Improving an antibody against a DUF4357 domain

The site on this DUF4357 domain-containing protein from Lachnospiraceae poses a problem of mixed chemistry. Lysines and arginines lie among acidic side chains, while a tryptophan, an isoleucine and a few glycines offer scattered nonpolar surface. A binder has to cover those patches and still accommodate the charges around them.

Target: MRVRLKTRNSNVWAEGVYSKDKFIVKAGGKIRKDFSQHVRGGKAALSYRKNKEYVDGDGNIIKDCEFKSPSTAAQFVTGTSINGMLAWKTKDGKSLKASVAEE

Starting antibody Fv: VH: QVQLQESGPGLVKPSETLSLTCTVSGYSIKYLGYWGWIRQPPGKGLEWIGSIDESGSTYYNPSLKTRVTISVDTSKNQFSLKLSSVTAADTAVYYCARSLAYESLFSDRPRIRIDIWGQGTMVTVSS VL: QSALTQPPSASGSPGQSVTISCTGTSSDIGDSDSVSWYQQHPGKAPKLMIYEVDMRASGVPDRFSGSKSGNTASLTVSGLQAEDEADYYCSSLTSSNVVVFGGGTKLTVL

In silico complex, binder last:
């Protein structure tokens, strides 16, 4: 399932592929530089953010990043606690939660 | 931080080959990116010459394609330009640059931006 | 080898807004998501300002904005400041993976 996340400030965005087993954040997007001190359980998100093979010094996502959940993927992009099932949208603007409920 | 620096001769004789090297620091050239060259004749606009991606695939401006070679030396973290059979029309400032290019999941068109530029080096073609 | 057409010059007074156009074919502009804008001060390398039509690059003030309507992309600079005086180039990627630039626009702040 192909999805996109774009924040209100439009400077932070990513495209992704959701499946039942994993969530892949595609290269080409841009993460928020700061990571909220209130984000818990975001070890995979922080690991990718610190690895220059995956994220460059300006926050560009330069290699696909794999996560176990949409929420961890959303934390990686936004640097905040966020519900990934609501934040990631299909081309039609539906959330992952709504799209999965239709299956 | 990623930095790009051009190097090479500032003077090249007509009919010879212009040869430039770009040294990349703070980032491995093996990572995602299009490593490219853009030139600007004095007082004129920008012209894209070509690029090479991390897999070694090359993309050239059709107007220069028969004279252009772009290559990578991963052991030195460098990429290079060779432009053969130069004339006075090839006198320009030459920039090396990184482009981020990727295929969008929502479009048939690839997306690109040239986000990191070298300082530029002036190359004059003269006897 | 599509040329992108820009006006050769534009001007405005401090605090005003100026819009710079970039016109091409439907293939090069109308259907493209890869329209970018670069600022170049004299003697300096170009700097990415806007990419993907309307996305600001890091560190670019929000008074710079991009848009597209039909086969024309636009860069708008609001609240003009003296440092905005520079050359501005639009760019797009063709379907053949060729990067094309506009001819450039010299922006003068009066």
């Amino acid at each position: 399932m192909r999805v996109r996340l774009k924040t209100r400030n439009s400077n932070v965005w990513a495209e992704g592929v959701y499946s039942k087993d994993k969530f892949i954040v595609k290269a080409g997007g841009k993460i928020r530089k700061d990571f909220s001190q209130h984000v818990r359980g975001g070890k995979a998100a922080l690991s990718y953010r610190k690895n220059k093979e995956y994220v460059d010094g300006d926050g560009n996502i330069i290699k696909d990043c794999e996560f176990k959940s949409p929420s961890t993927a959303a934390q990686f992009v936004t640097g905040t606690s966020i519900n990934g099932m609501l934040a990631w949208k299909t081309k039609d603007g539906k959330s992952l939660k709504a799209s999965v409920a239709e299956e | 931080q990623v930095q790009l620096q051009e190097s090479g001769p500032g003077l090249v004789k007509p009919s010879e080959t212009l040869s430039l090297t770009c040294t990349v620091s703070g980032y491995s050239i093996k990572y995602l990116g299009y490593w490219g060259w853009i030139r600007q004749p004095p007082g004129k606009g920008l012209e894209w010459i070509g690029s090479i991606d991390e897999s070694g695939s090359t993309y050239y401006n059709p107007s220069l394609k028969t004279r252009v070679t772009i290559s990578v030396d991963t052991s030195k973290n460098q990429f290079s330009l060779k432009l053969s059979s130069v004339t006075a029309a090839d006198t320009a400032v030459y920039y090396c640059a990184r482009s981020l290019a990727y295929e969008s999941l929502f479009s048939d068109r690839p997306r690109i931006r040239i986000d990191i530029w070298g300082q530029g080096t002036m190359v004059t073609v003269s006897s | 080898q599509s040329a992108l057409t820009q006006p050769p010059s534009a001007s405005g007074s401090p605090g005003q807004s100026v819009t710079i156009s970039c016109t091409g074919t439907s293939s090069d502009i109308g259907d493209s998501d890869s329209v970018s804008w670069y600022q170049q001060h004299p003697g300096k390398a170009p700097k990415l300002m806007i990419y993907e039509v309307d996305m600001r690059a890091s560190g670019v003030p929000d008074r710079f904005s991009g848009s597209k309507s039909g086969n024309t992309a636009s860069l708008t600079v609001s609240g003009l400041q003296a440092e905005d005086e520079a050359d501005y180039y639009c760019s797009s990627l063709t379907s053949s993976n060729v990067v094309v630039f506009g001819g450039g626009t010299k922006l003068t702040v009066l």

Every structure here is computed, and every effect comes from comparing how predicted interfaces rate, with nothing measured. Antibody residues carry HC for the heavy chain or LC for the light chain, and all others belong to the target. Numbering is sequential along each chain.

Step 1. HC G33Y, in CDR-H1, makes computed binding go down. The glycine has no stable contact with the target, and with tyrosine the model cannot place the antibody reliably. A large ring may be hard to fit here, but no contacts are available to confirm that. The starting design stays.

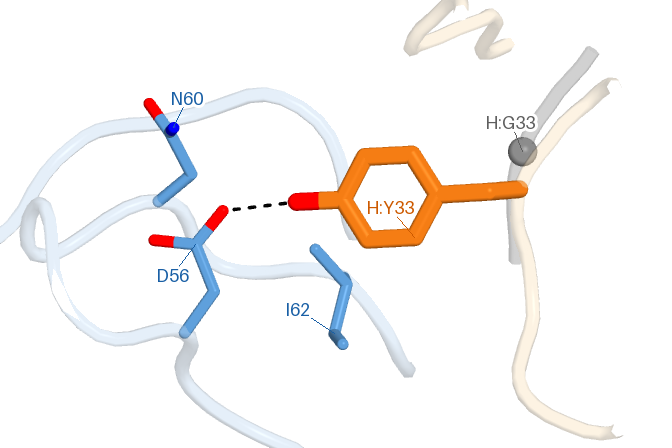
HC G33Y is shown near target D56, N60 and I62, with the old side chain gray, the new one orange and target residues blue. These views use one predicted model apiece and draw its polar contacts as dashes; the text follows the consensus of the predictions, so the two can differ.

Step 2. HC Y102I, in CDR-H3, is expected to hurt. The tyrosine lies against target W13, A27 and G28, whereas the isoleucine variant has no dependable docking position. A flat ring probably covers tryptophan and exposed backbone better than a branched chain does, and the tyrosine is kept.

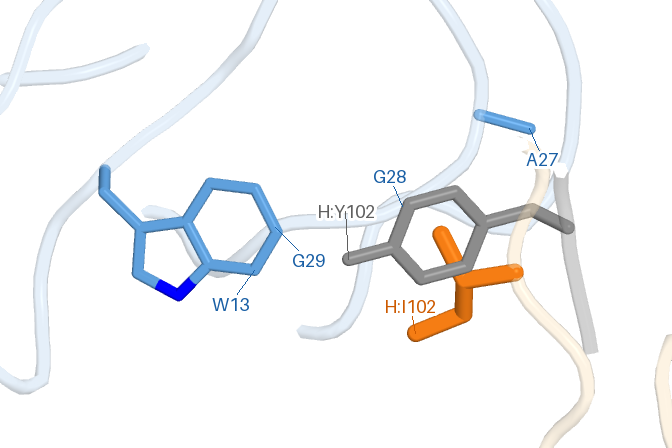
HC Y102I is shown with target W13, A27, G28 and G29.

Step 3. With HC L100H, also in CDR-H3, computed binding falls. Leucine rests against target N60, and histidine leaves the placement uncertain. Although asparagine is polar, this spot may suit a nonpolar shape better than a ring that needs hydrogen-bond partners. Leucine stays.

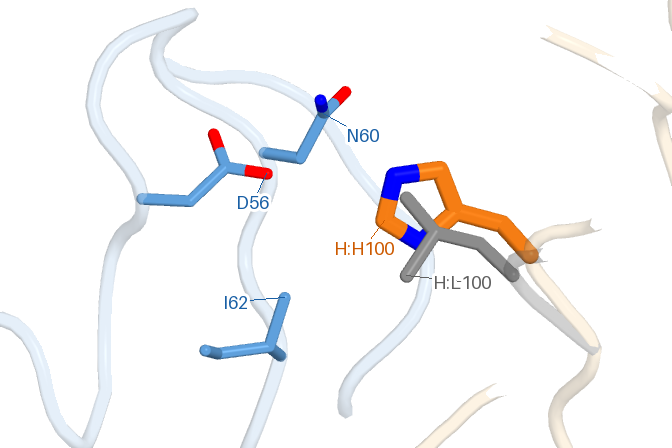
HC L100H is shown with target D56, N60 and I62.

Step 4. Combining HC Y31A, HC S104T, HC F106G and LC Y51D is expected to hurt. Beforehand, HC Y31 touches target E53 and I62, HC S104 hydrogen-bonds to E15, HC F106 lies across R2, V3, R4, E15 and K91, and LC Y51 meets W13. The variant does not settle into a credible complex. Stripping away aromatic surface is a plausible cause, though no single change can be blamed, and none is kept.

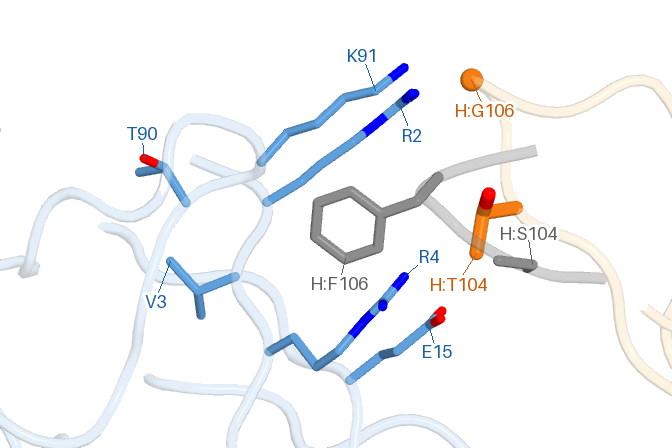
HC F106G and HC S104T are shown with target R2, V3, R4, E15, T90 and K91, with the variant laid onto the earlier design's pose.

Step 5. LC A57M, in CDR-L2, makes computed binding go up. Alanine makes no lasting contact, while the longer methionine just grazes target N11 and K30. The hydrogen bond from LC S58 to K30 disappears, so the contacts do not readily explain the gain. This becomes the best design so far.

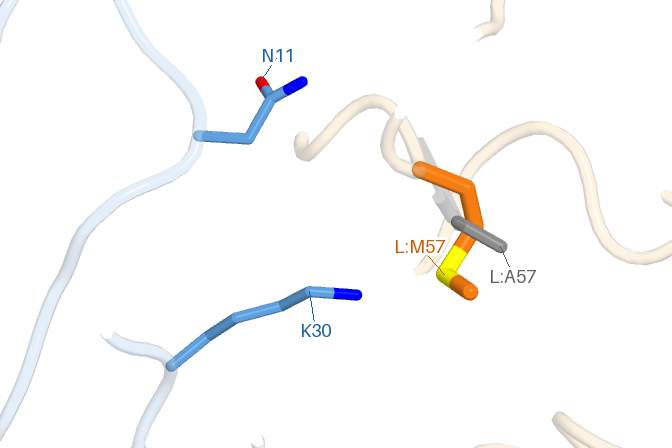
LC A57M is shown with target N11 and K30.

Step 6. HC G33Y is tried again, now alongside LC M57, and computed binding drops sharply. As before, a glycine that stays off the target gives way to a tyrosine, and the complex becomes uncertain. The light-chain methionine apparently does nothing to accommodate the ring, and the change is dropped.

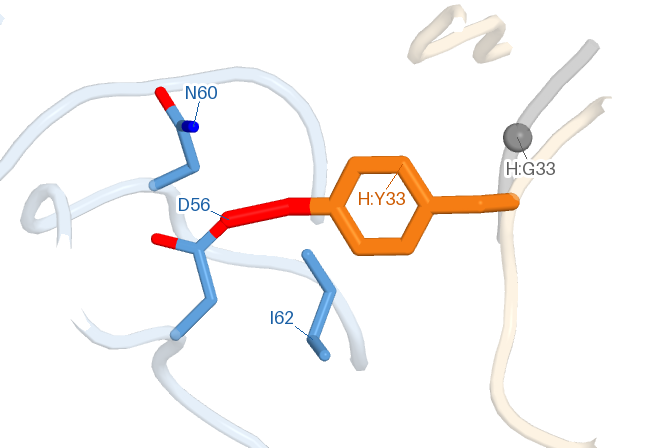
HC G33Y is shown with target D56, N60 and I62.

Step 7. LC Y51D, a framework change now made alone, is expected to hurt badly. In the best design so far, this tyrosine both presses against target W13 and hydrogen-bonds to it. With aspartate, no reliable arrangement emerges. A short, charged side chain is probably a poor cover for an indole ring, so tyrosine remains.

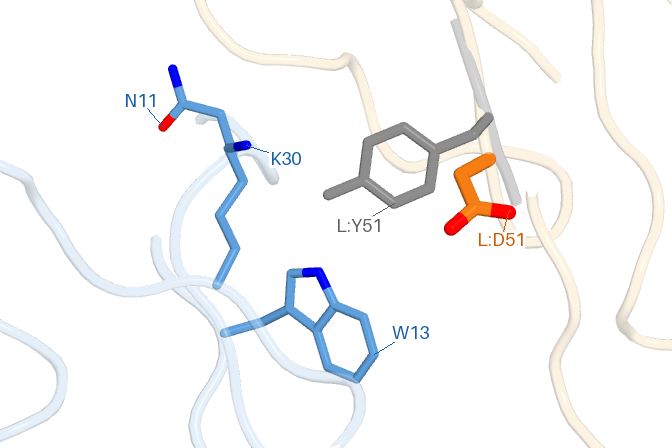
LC Y51D is shown with target N11, W13 and K30.

Step 8. HC G33Y, HC E54R, HC I112T and LC M55R together send computed binding sharply up. HC Y33 now hydrogen-bonds to target D56 and lies against D56 and I62. LC M55 had touched K6, N11 and W13, and the arginine keeps the W13 contact while hydrogen-bonding to the S10 backbone. HC positions 54 and 112 make no consistent contact before or after. Elsewhere, HC R98 gains a salt bridge to D58, LC Y51 bonds to N11, and the LC R56 backbone bonds to S10, while HC Y27 leaves I62. Since HC G33Y hurts alone, its fit seems to depend on its companions, but credit cannot be divided. All four changes are carried forward.

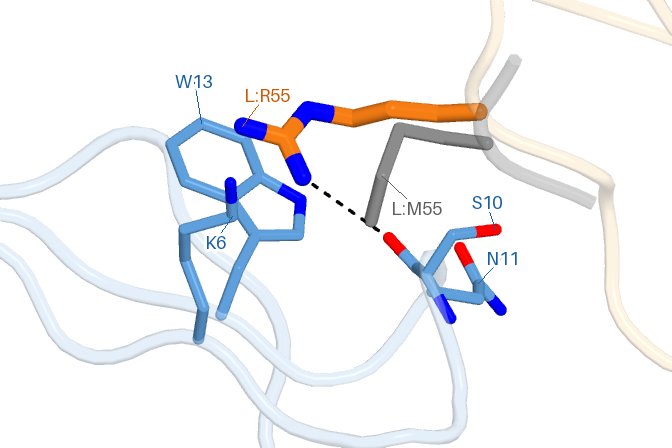
LC M55R is shown with target K6, S10, N11 and W13.

Step 9. HC Y102W lowers computed binding. Tryptophan touches target W13 and G28 just as tyrosine does, but the salt bridge from HC R111 to E15 and the contact of LC E52 with W13 are lost. The larger ring may disturb its neighbours, and it is not adopted.

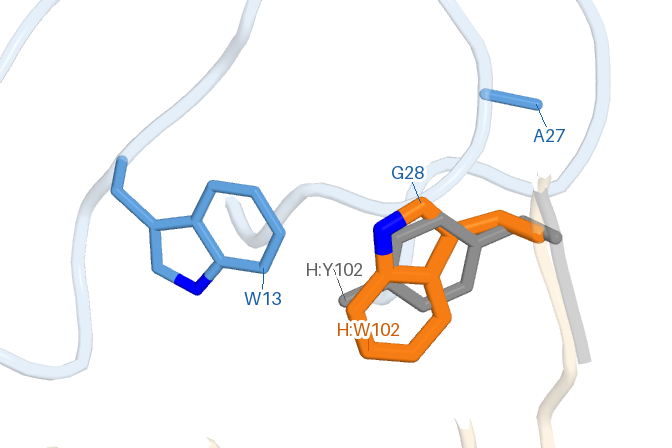
HC Y102W is shown with target W13, A27 and G28.

Step 10. Computed binding falls steeply with HC Y102V. The tyrosine's seat on target W13 and G28 gives way to a complex the model cannot resolve. Taken with isoleucine and tryptophan, this suggests that the position needs a ring of about tyrosine's size. The step 8 design stands.

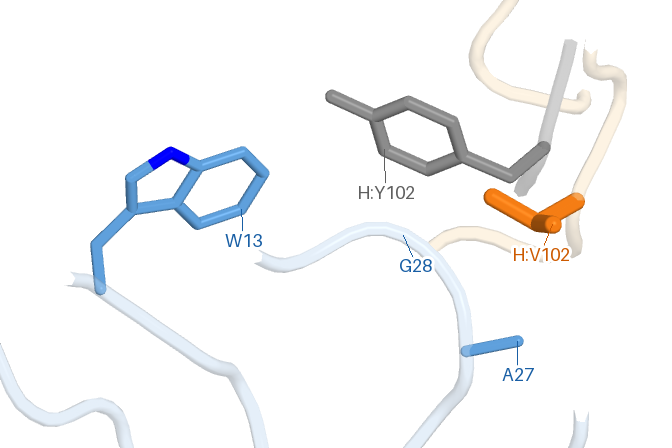
HC Y102V is shown with target W13, A27 and G28.

Step 11. The set HC Y27N, HC Y31W, HC S104R and LC E52V is expected to hurt a great deal. HC Y27 had touched target D56 and bonded to the backbone of G57 and D58, all of which asparagine gives up. HC W31 meets K52 and I62, where tyrosine had met I62 and K63 and bonded to the I62 backbone. HC R104 only brushes E15 in place of serine's hydrogen bond, and LC V52 loses glutamate's contact with W13. The salt bridge from HC R98 to D58 also goes. These scattered polar losses may add up, and the set is discarded.

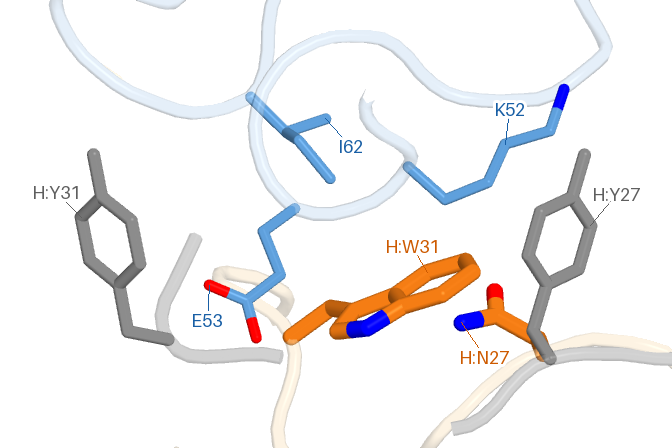
HC Y31W and HC Y27N are shown with target K52, E53 and I62, with the old binder laid onto the new pose.

Step 12. HC R111I, in CDR-H3, leaves computed binding about level. Arginine's salt bridge to target E15 vanishes, and isoleucine makes no regular contact. Meanwhile, HC L105 adds packing with R2 and LC Y51 with W13, and HC R113 comes near the like-charged K30. The bridge may be worth little, or other contacts may compensate, so its loss in step 9 is a doubtful explanation for that drop. Arginine stays.

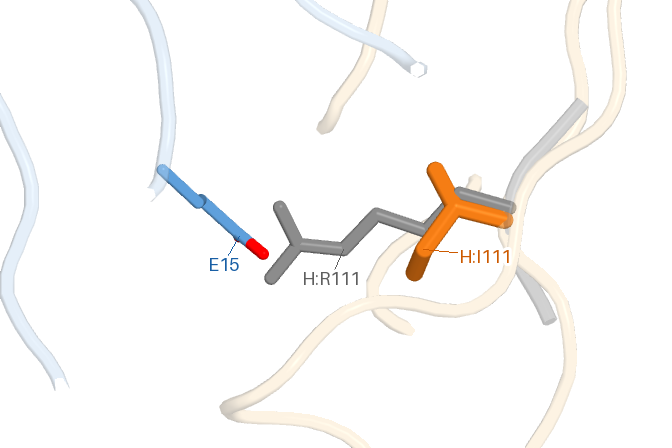
HC R111I is shown with target E15.

Step 13. Under HC Y33F, HC R98G, HC S104A and HC F106V, computed binding goes far down. The changes remove the hydroxyls that bond to target D56 and E15, the arginine that pairs with D56 and D58, and the ring that spans R2, V3, R4, E15 and K91. No trustworthy complex remains. Any of these losses could matter, and all the original residues are retained.

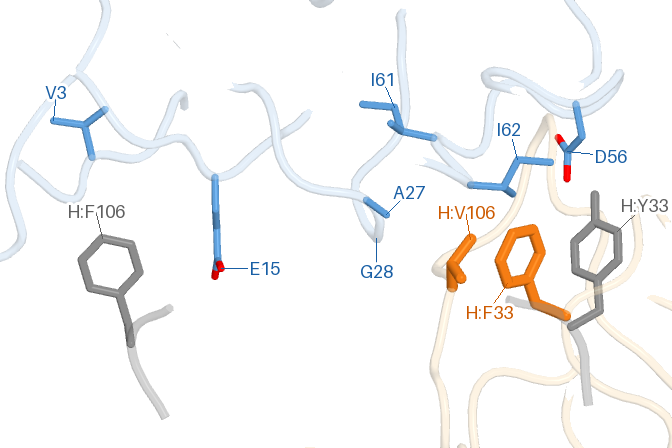
HC F106V and HC Y33F are shown with target V3, E15, A27, G28, D56, I61 and I62, with the variant laid onto the earlier design's pose.

Step 14. HC L105Q, in CDR-H3, is expected to help. The backbone hydrogen bonds to target R2 and E15 persist. Leucine had touched E15, G16, V17 and K26, while glutamine touches R2, E15 and K26, charged surroundings that plausibly suit an amide better. HC E103 gains a salt bridge to K26, HC Y27 bonds to the K52 backbone and HC L32 meets K63, although HC S104 loses its bond to E15. This is now the best design so far.

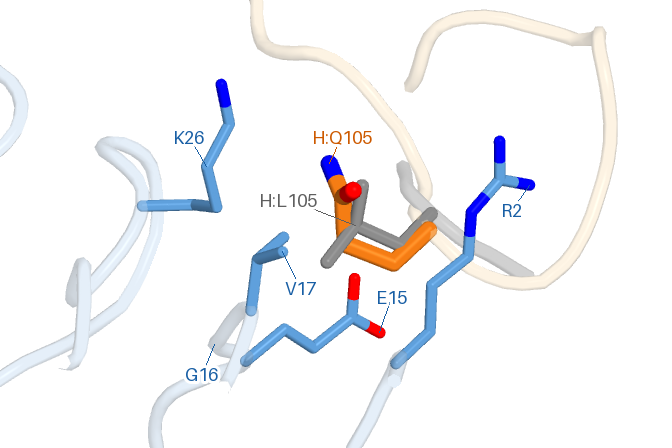
HC L105Q is shown with target R2, E15, G16, V17 and K26.

Step 15. HC Y31H, HC Q105L, LC R55M and LC M57A together cut computed binding heavily. Histidine loses the tyrosine's contacts with target K52 and E53. Leucine keeps the backbone bonds and spreads back onto G16 and V17. LC M55 touches K6, N11 and W13 but lacks arginine's bond to the S10 backbone, and LC A57 no longer reaches N11 or K30. The drop fits the undoing of earlier changes, though their shares are unknown, and the set is rejected.

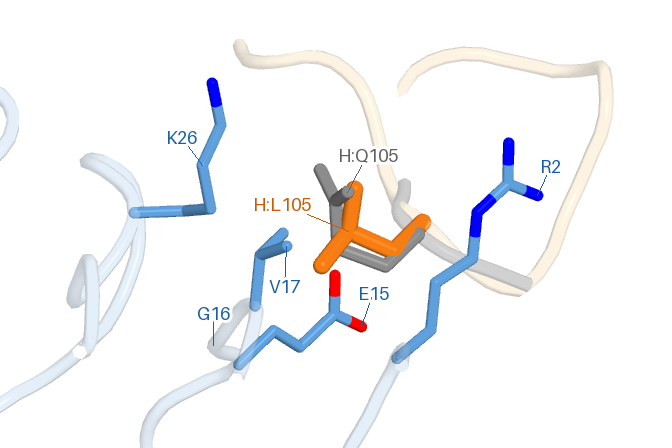
HC Q105L is shown with target R2, E15, G16, V17 and K26.

The best design overall is that of step 14, carrying HC G33Y, HC E54R, HC L105Q, HC I112T, LC M55R and LC A57M. Its interface is modelled with confidence, and its predicted binding is far better than at the start.

Final design: VH: QVQLQESGPGLVKPSETLSLTCTVSGYSIKYLYYWGWIRQPPGKGLEWIGSIDRSGSTYYNPSLKTRVTISVDTSKNQFSLKLSSVTAADTAVYYCARSLAYESQFSDRPRTRIDIWGQGTMVTVSS VL: QSALTQPPSASGSPGQSVTISCTGTSSDIGDSDSVSWYQQHPGKAPKLMIYEVDRRMSGVPDRFSGSKSGNTASLTVSGLQAEDEADYYCSSLTSSNVVVFGGGTKLTVL

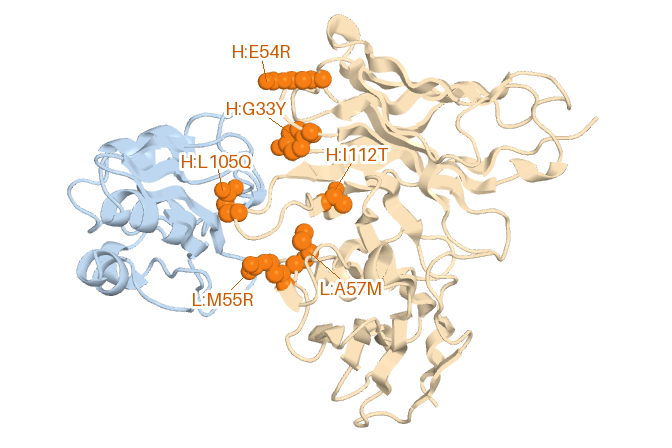
The whole final complex is shown with the target pale blue, the binder pale orange and the side chains that differ from the start as orange spheres.

For this target, the predictions favor tyrosines at HC 102 and LC 51 against W13, and leucine at HC 100 against N60. They also favor glutamine at HC 105 among R2, E15 and K26, and methionine at LC 57. Support is less direct for HC F106 over the R2 to R4 strand, HC R98 beside D56 and D58, the tyrosines at HC 27 and 31, and LC R55 at the S10 backbone, since these change only in groups. The salt bridge from HC R111 to E15 appears optional. The predictions argue against isoleucine, valine or tryptophan at HC 102, aspartate at LC 51, histidine at HC 100, and adding tyrosine at HC 33 without its accompanying changes.